Changing an antibody Fv against a DUF6894 domain

The surface covered by this antibody Fv, on a DUF6894 domain-containing protein from Pseudomonadota, comprised an acidic loop, one face of a helix and part of a strand. All structures and binding outcomes here were computed, not measured in the lab.

Target: MPLYFFDIYNDETTEDDNGIELADSEAALKRARAEAQNLAAESIREHGHLILDHRIVVRDGNGATIGEVRFDEAVEVRQSGGKSEPRRS

Starting design: VH: EVQLVQSGPELKKPGASVKVSCKASGYSFSLYLINWVRQAPGQGLEWMGWIDPFDGKPTYADDFKGRFVFSLDTSVSTAYLQISSLKAEDTAVYYCERPYAADNWGQGTLVTVSS VL: DIQVTQSPSSLSASVGDRVTITCITSTDVKNNLNWYQQKPGKVPKLLISGASKLRPGVPSRFSGSGSGTDFTLTISSLQPEDVATYYCLQDSSSSWTFGQGTKVEIK

This is the structural model for those sequences.
């Protein structure tokens, strides 16, 4: 299976030096989304904030970027009584 | 710094159970597999299987389907190996490992099963 | 499961000797074969991944070769610090297999 790497851009930049073998790029992006949700929850618990342009960037074994997951894409923030517009990015 | 720190040695009687812990630090626990590897005294390495913290799904080697259970507590970045109905032949050092490029090993946990 | 047969089970050689260890797999694993070193009293260490890729910090006297079913670890000039047990690991599928190990000693 191909190797994928997860670079984390939050309060620090953490480049992935290990990677993990996953079936394809779709599996890698799904995994990044779940971890972005985990990191967003941790940011709230540990620091009391959520920074929506934090992100995880996924690279393949050749170093090419295959995609990114921003925290505002991984989580939805709403006000009660309102209706969010679908995002178009 | 990536670290895998395992629980201390265990002395058990046949028929008992044991739970070995492996606490991970220095990396995003949910992104990577945890392998379990056994080494009986004077013997070689045996791959027992892995657990994936992403979905909590274990995969066991054929010889380790049954009395061996992998589990997680993601809130404390810890993997567990539980062995039930202990036999003398379970006497070994048990390692946890984060596989692939960086290749990180726990220090090992000696489990001794004797009457 | 894929069976892995490692040979020899032990060897004794002099400092400076060329040492060769082999692993044979029961099925074609392509290049999905790794080599580990375990020094006495220490945890294992990955030396070579993907049959031939030397890991960072591993001395260049170590090399790996082969593909498919036949694989070789070579130590071009044995050093005292190379006293260890060496293991191959096939990782071509969701079931991984270590070889039995080769204990290397100095005469």
């Amino acid at each position: 299976m191909p190797l994928y790497f997860f670079d984390i851009y939050n309060d620090e930049t953490t480049e992935d030096d290990n990677g993990i073998e996953l079936a394809d790029s779709e599996a890698a992006l799904k995994r990044a989304r779940a971890e972005a949700q985990n990191l967003a929850a941790e940011s709230i618990r540990e620091h009391g904030h959520l920074i929506l342009d934090h992100r995880i960037v996924v690279r393949d074994g050749n170093g090419a970027t295959i995609g990114e997951v921003r925290f505002d894409e991984a989580v939805e923030v709403r006000q009660s009584g309102g209706k969010s517009e679908p995002r178009r990015s | 710094e990536v670290q895998l720190v395992q629980s201390g040695p265990e002395l058990k009687k046949p028929g008992a159970s044991v739970k070995v812990s492996c606490k991970a630090s220095g990396y995003s626990f949910s992104l990577y597999l945890i392998n379990w590897v056994r080494q009986a005294p004077g013997q070689g390495l045996e791959w027992m299987g892995w657990i994936d913290p992403f979905d909590g799904k274990p995969t066991y080697a054929d010889d380790f389907k049954g009395r061996f259970v992998f589990s997680l507590d993601t809130s404390v970045s810890t993997a567990y190996l539980q062995i039930s109905s202990l036999k003398a032949e379970d006497t070994a050092v048990y390692y946890c490992e984060r596989p692939y490029a960086a290749d990180n090993w726990g220090q090992g946990t000696l489990v001794t099963v004797s009457s | 499961d894929i069976q892995v047969t490692q040979s020899p089970s032990s060897l004794s050689a002099s400092v400076g000797d060329r040492v060769t260890i082999t692993c044979i797999t029961s099925t074609d694993v392509k290049n999905n074969l790794n080599w580990y070193q375990q020094k006495p009293g220490k945890v294992p260490k990955l030396l070579i991944s993907g049959a031939s890729k030397l890991r960072p910090g591993v001395p260049s006297r170590f090399s790996g070769s082969g593909s498919g079913t036949d694989f070789t670890l070579t130590i071009s000039s044995l050093q005292p610090e190379d006293v260890a047990t060496y293991y191959c690991l096939q990782d071509s599928s969701s079931s991984w297999t270590f070889g039995q190990g080769t204990k290397v000693e100095i005469k």

Numbering is sequential along each chain. Binder residues are marked VH or VL, and all others belong to the target.

At the start, VH Arg98 through VH Ala102 gathered around Asn18 in the acidic loop, while VH Tyr32 hydrogen-bonded to Asp16. Along the helix, VH Ser28, VH Leu31, VH Asp52 and VH Phe54 met the stretch from Lys30 to Glu35.

1. Tryptophan in place of VH Asp52, histidine in place of VH Arg98 and methionine in place of VH Tyr100 were together predicted to be highly detrimental relative to the starting design. The original residues had supplied, respectively, a salt bridge to Arg31, contact with Asn18, and contact with Asn18, Ile20 and Glu21. The variant could not be placed reliably on the target, and no single change could be blamed.

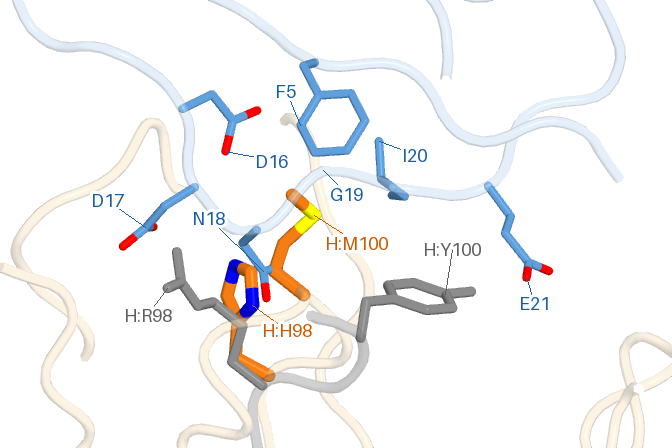
Methionine in place of VH Tyr100 and histidine in place of VH Arg98, overlaid on the earlier pose near Asn18, Ile20 and Glu21, with old side chains gray, new ones orange and target residues blue. Here and below, any dashes link polar atoms that lie close in one sampled model; the discussion ignores those that don't recur across predictions.

2. With lysine in place of VH Arg98, predicted engagement fell far below that of the starting design. This CDR-H3 arginine had rested against Asn18, and the variant had no dependable pose. Since lysine kept the positive charge, arginine's reach or flat guanidinium group probably mattered.

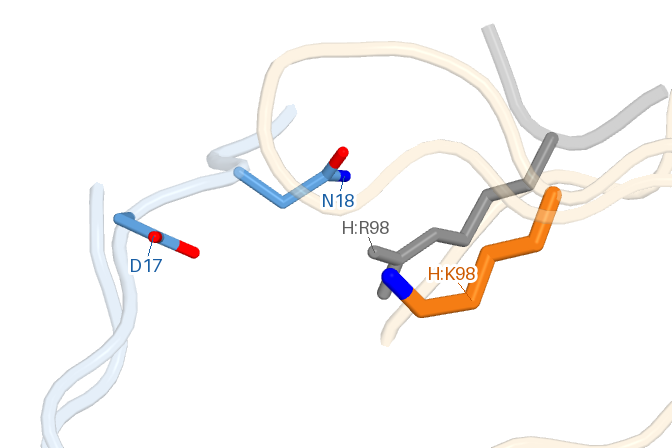
Lysine in place of VH Arg98, beside Asp17 and Asn18.

3. When aspartate was introduced in place of VL Ser92, the modelled complex was about as tight as before. Neither residue made steady contact with the target from this CDR-L3 position, and the starting design was retained.

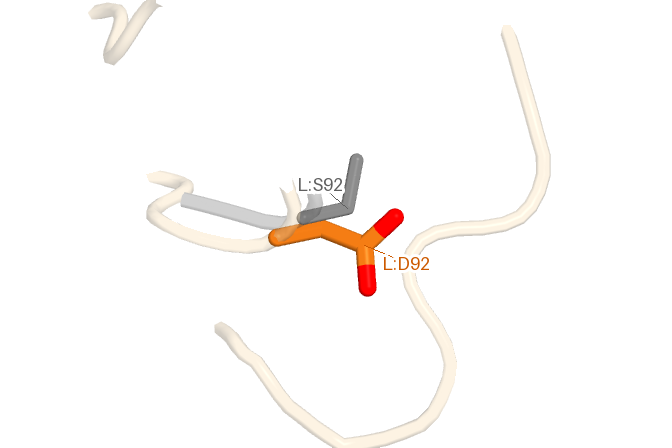
Aspartate in place of VL Ser92, with no target residue close enough to draw.

4. Serine in place of VH Asp103 improved predicted affinity. The CDR-H3 aspartate had only grazed Asn18, whereas serine formed a backbone hydrogen bond with it, and VH Ser28 also settled against Glu35. Removing a negative charge may have eased the approach to the acidic loop. This became the best design so far.

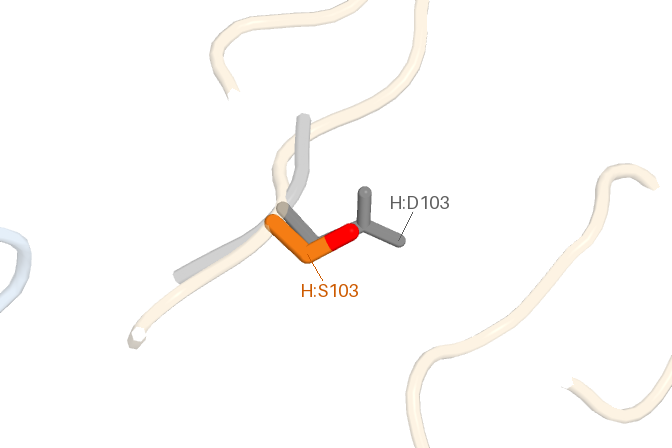
Serine in place of VH Asp103, with no target residue close enough to draw.

5. With aspartate in place of VH Leu33, computed affinity declined sharply from the best design so far. The CDR-H1 leucine had lain against Ile20, and the variant lacked a credible pose. A charged group was probably a poor partner for that hydrophobic side chain.

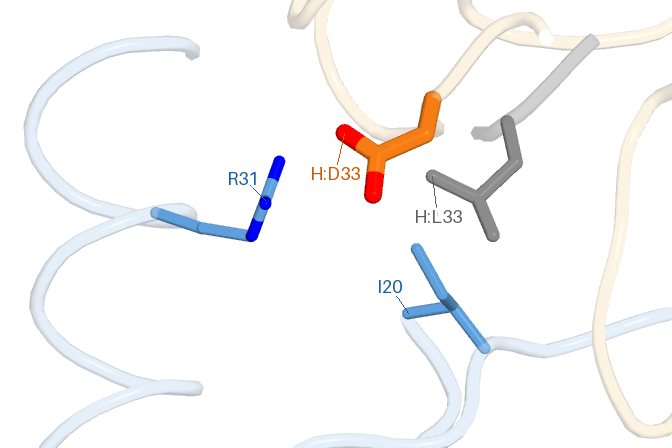
Aspartate in place of VH Leu33, near Ile20 and Arg31.

6. Asparagine in place of VH Leu31 was predicted to be very harmful to binding. This CDR-H1 leucine had touched Phe6, Arg31 and Glu35, with a backbone hydrogen bond to Arg31. The variant's placement was uncertain, suggesting that a polar amide could not replace the nonpolar packing despite its similar size.

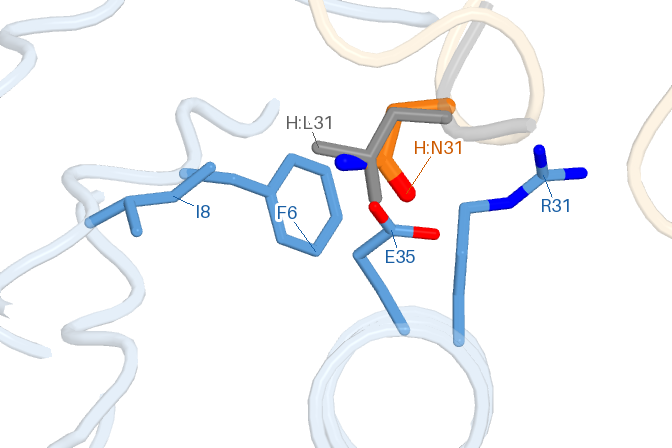
Asparagine in place of VH Leu31, overlaid on the earlier pose near Phe6, Ile8, Arg31 and Glu35.

7. Tryptophan in place of VH Tyr32 greatly reduced predicted engagement. The tyrosine had hydrogen-bonded to Asp16 and fitted against Asp16 and Gly19. No trustworthy pose emerged with tryptophan, perhaps because it lacked the hydroxyl or its larger ring did not fit.

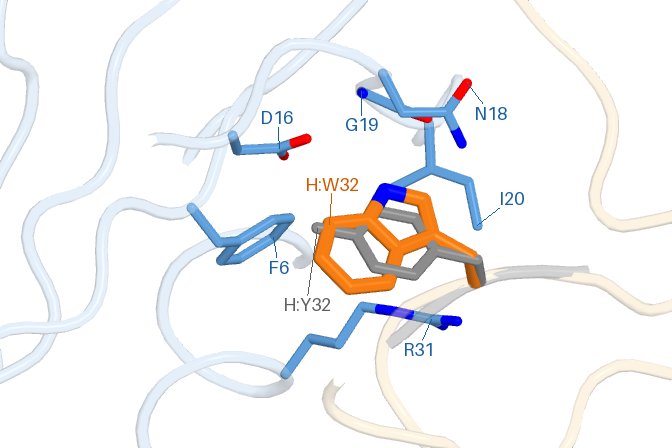
Tryptophan in place of VH Tyr32, near Phe6, Asp16 and Gly19.

8. When valine was put in place of VH Ala102, the modelled complex was weaker. Valine preserved the contacts with Asp17 and Asn18, including the backbone hydrogen bond to Asn18, but neighboring VH Ser103 lost its own bond to that residue. Branching close to the backbone may have been awkward here.

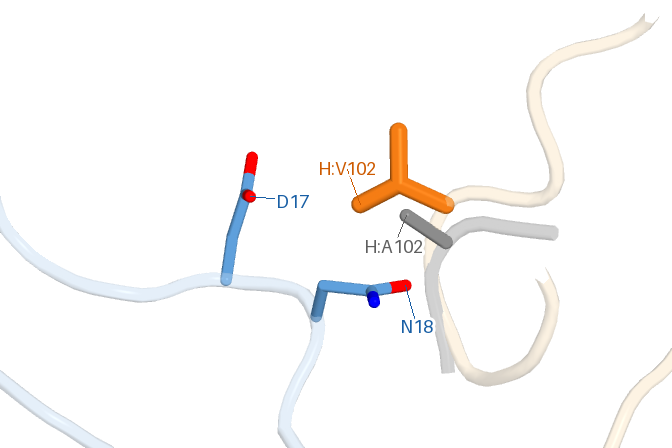
Valine in place of VH Ala102, beside Asp17 and Asn18.

9. Valine in place of VH Ala101 worsened predicted affinity. Valine still touched and hydrogen-bonded to Asn18, but the bond no longer joined backbone to backbone, and VH Ser103 lost its bond too. The added bulk may have shifted CDR-H3, although VL Asp91 also ceased to crowd the like-charged Glu21.

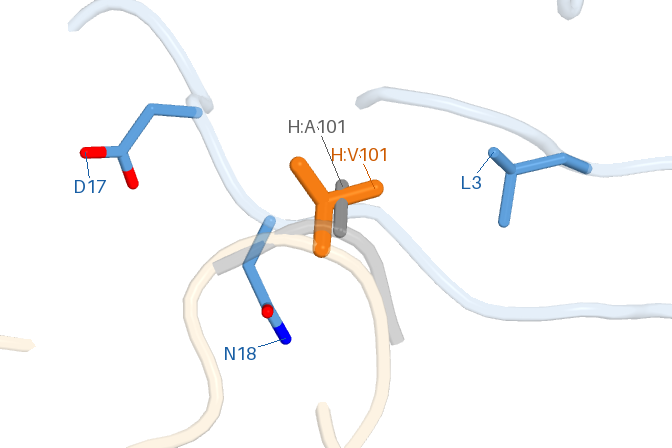
Valine in place of VH Ala101, near Leu3, Asp17 and Asn18.

10. With isoleucine in place of VH Pro99, computed affinity dropped far below the best design so far. The proline had made a backbone hydrogen bond with Asn18, and the variant could not be positioned with confidence. Proline's ring plausibly held CDR-H3 in a shape suited to that bond.

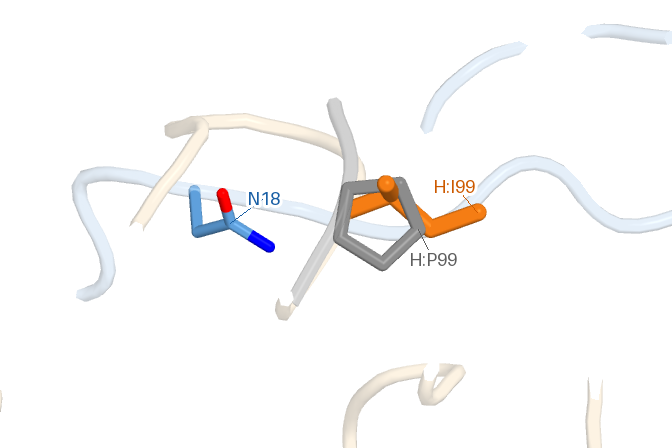
Isoleucine in place of VH Pro99, overlaid on the earlier pose beside Asn18.

11. Glycine in place of VL Ser94 was predicted to be roughly neutral for binding. This CDR-L3 position had no consistent target contact before or after, and the change was not kept.

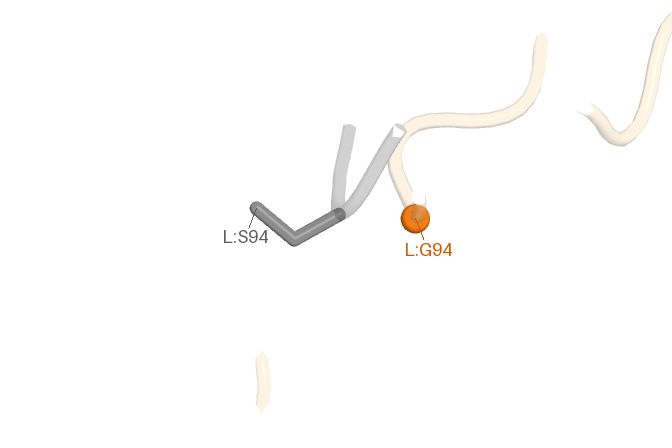
Glycine in place of VL Ser94, with no target residue close enough to draw.

12. Tyrosine in place of VH Phe54, phenylalanine in place of VH Tyr100 and serine in place of VH Ala102 together reduced predicted engagement severely. The original phenylalanine had covered Lys30, Arg31 and Ala34, the tyrosine Leu3, Ile20 and Glu21, and the alanine Asp17 and Asn18. Each change merely added or removed a hydroxyl, yet no reliable pose remained, and their effects could not be separated.

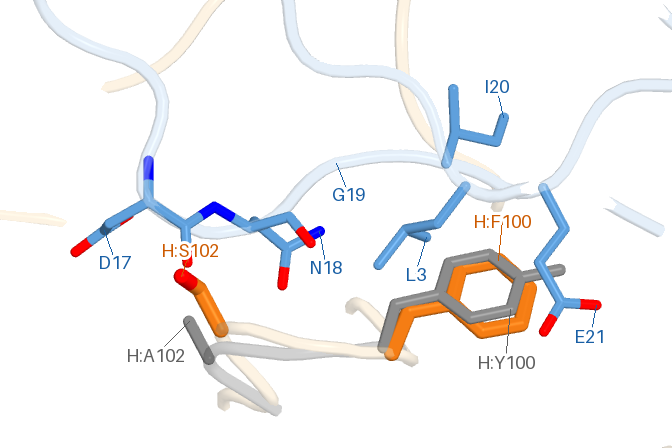
Phenylalanine in place of VH Tyr100 and serine in place of VH Ala102, overlaid on the earlier pose near Leu3 and Asp17 through Glu21.

13. When histidine was introduced in place of VL Asp91, the modelled complex was much tighter. The CDR-L3 aspartate had held its negative charge near Glu21, which histidine only brushed. Relief of repulsion may have helped in this setting, though so light a contact did not explain the size of the gain. This became the best design so far.

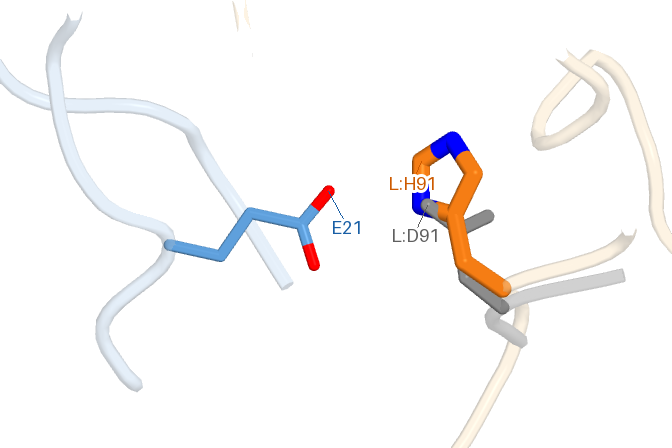
Histidine in place of VL Asp91, beside Glu21.

14. Aspartate in place of VL Ser92, glycine in place of VL Ser93 and phenylalanine in place of VL Trp96 together improved predicted affinity. None of these positions had made steady target contact. Now VL Asp92 bonded backbone to backbone with Met1 and VL Gly93 made a backbone hydrogen bond with Glu21, while VL Phe96 remained unengaged. Glu21 also gained a hydrogen bond from VH Tyr100 and closer contact with VL His91, and VL Arg55 formed a salt bridge with Asp17. CDR-L3 may have resettled, but no single change could be credited. All three were carried forward.

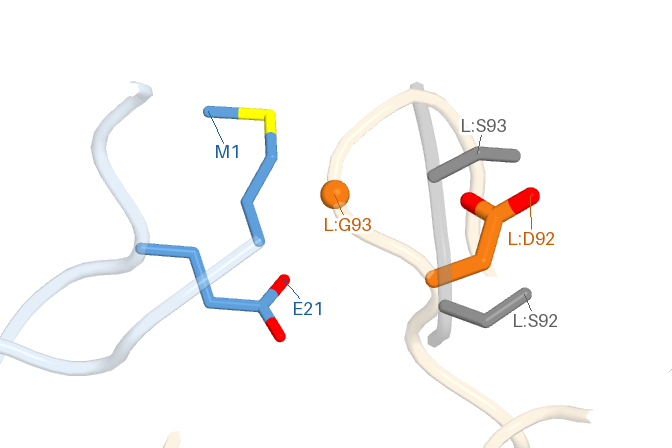
Glycine in place of VL Ser93 and aspartate in place of VL Ser92, near Met1 and Glu21, with the old binder overlaid on the new pose.

15. With tyrosine in place of VH Phe54, computed affinity was on par with the best design so far. The CDR-H2 ring kept Arg31 and Ala34 but lost Lys30, while VH Ser30 gained a backbone hydrogen bond with Arg31. These differences may have balanced, and phenylalanine stayed.

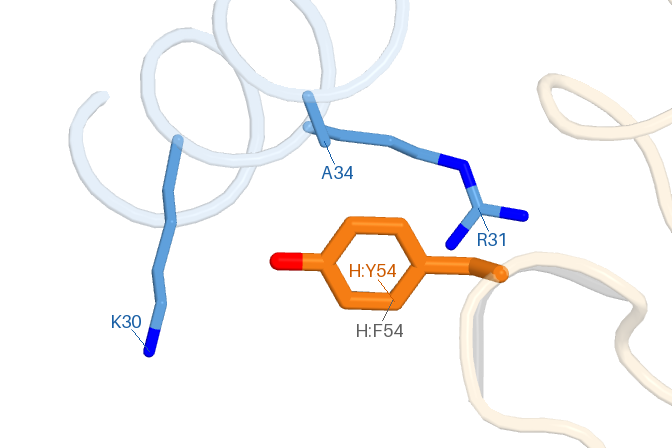
Tyrosine in place of VH Phe54, beside Lys30, Arg31 and Ala34.

16. Aspartate in place of VL His91 was predicted to be about neutral for binding. Histidine's packing and hydrogen bond with Glu21 gave way to neighboring negative charges. VH Tyr100 and VL Gly93 lost their bonds to Glu21, and VL Arg55 its salt bridge. The contacts did not explain why this reversal cost so little; perhaps the altered CDR-L3 had made the position less important. Histidine was retained.

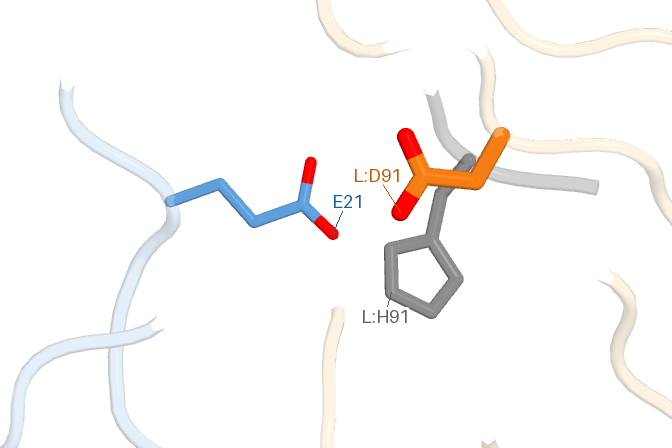
Aspartate in place of VL His91, beside Glu21.

17. Aspartate in place of VH Ala102 left predicted engagement comparable to the best design so far. It kept alanine's contacts with Asp17 and Asn18, although the VH Ser103 hydrogen bond and VL Arg55 salt bridge disappeared. Valine's earlier penalty therefore may have owed more to its shape than to losing that same hydrogen bond. Alanine stayed.

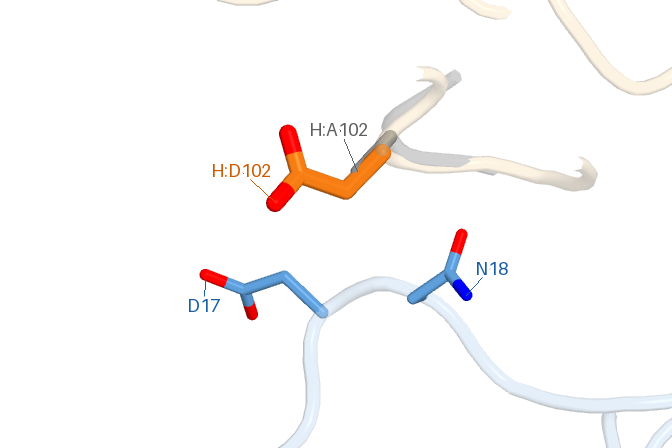
Aspartate in place of VH Ala102, beside Asp17 and Asn18.

The best design overall was variant 14, which carried VH Ser103, VL His91, VL Asp92, VL Gly93 and VL Phe96. It was predicted to bind far better than the start, with a confidently modelled interface.

Final design: VH: EVQLVQSGPELKKPGASVKVSCKASGYSFSLYLINWVRQAPGQGLEWMGWIDPFDGKPTYADDFKGRFVFSLDTSVSTAYLQISSLKAEDTAVYYCERPYAASNWGQGTLVTVSS VL: DIQVTQSPSSLSASVGDRVTITCITSTDVKNNLNWYQQKPGKVPKLLISGASKLRPGVPSRFSGSGSGTDFTLTISSLQPEDVATYYCLQHDGSSFTFGQGTKVEIK

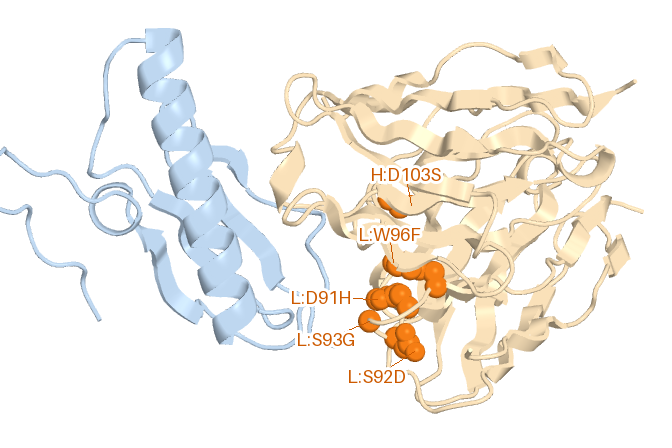
The whole final complex, with the target pale blue, the binder pale orange and side chains that differ from the start as orange spheres.

The predictions favored a CDR-H3 fitted closely around Asn18, with arginine at VH 98, proline at VH 99, alanine at VH 101, alanine or aspartate at VH 102, and serine at VH 103. In CDR-H1 they favored hydrophobic leucines at VH 31 and VH 33, against Phe6 and Ile20, and tyrosine at VH 32 to reach Asp16. Either phenylalanine or tyrosine at VH 54 suited the helix. VH Asp52 paired with Arg31 and VH Tyr100 spread across the loop, though neither was changed alone.

Near Glu21, the predictions favored the combined CDR-L3 changes and histidine at VL 91, whose advantage was clear only before those changes were added. They argued against polar replacements for the CDR-H1 leucines, tryptophan at VH 32, lysine at VH 98, and beta-branched side chains at VH 99, VH 101 or VH 102.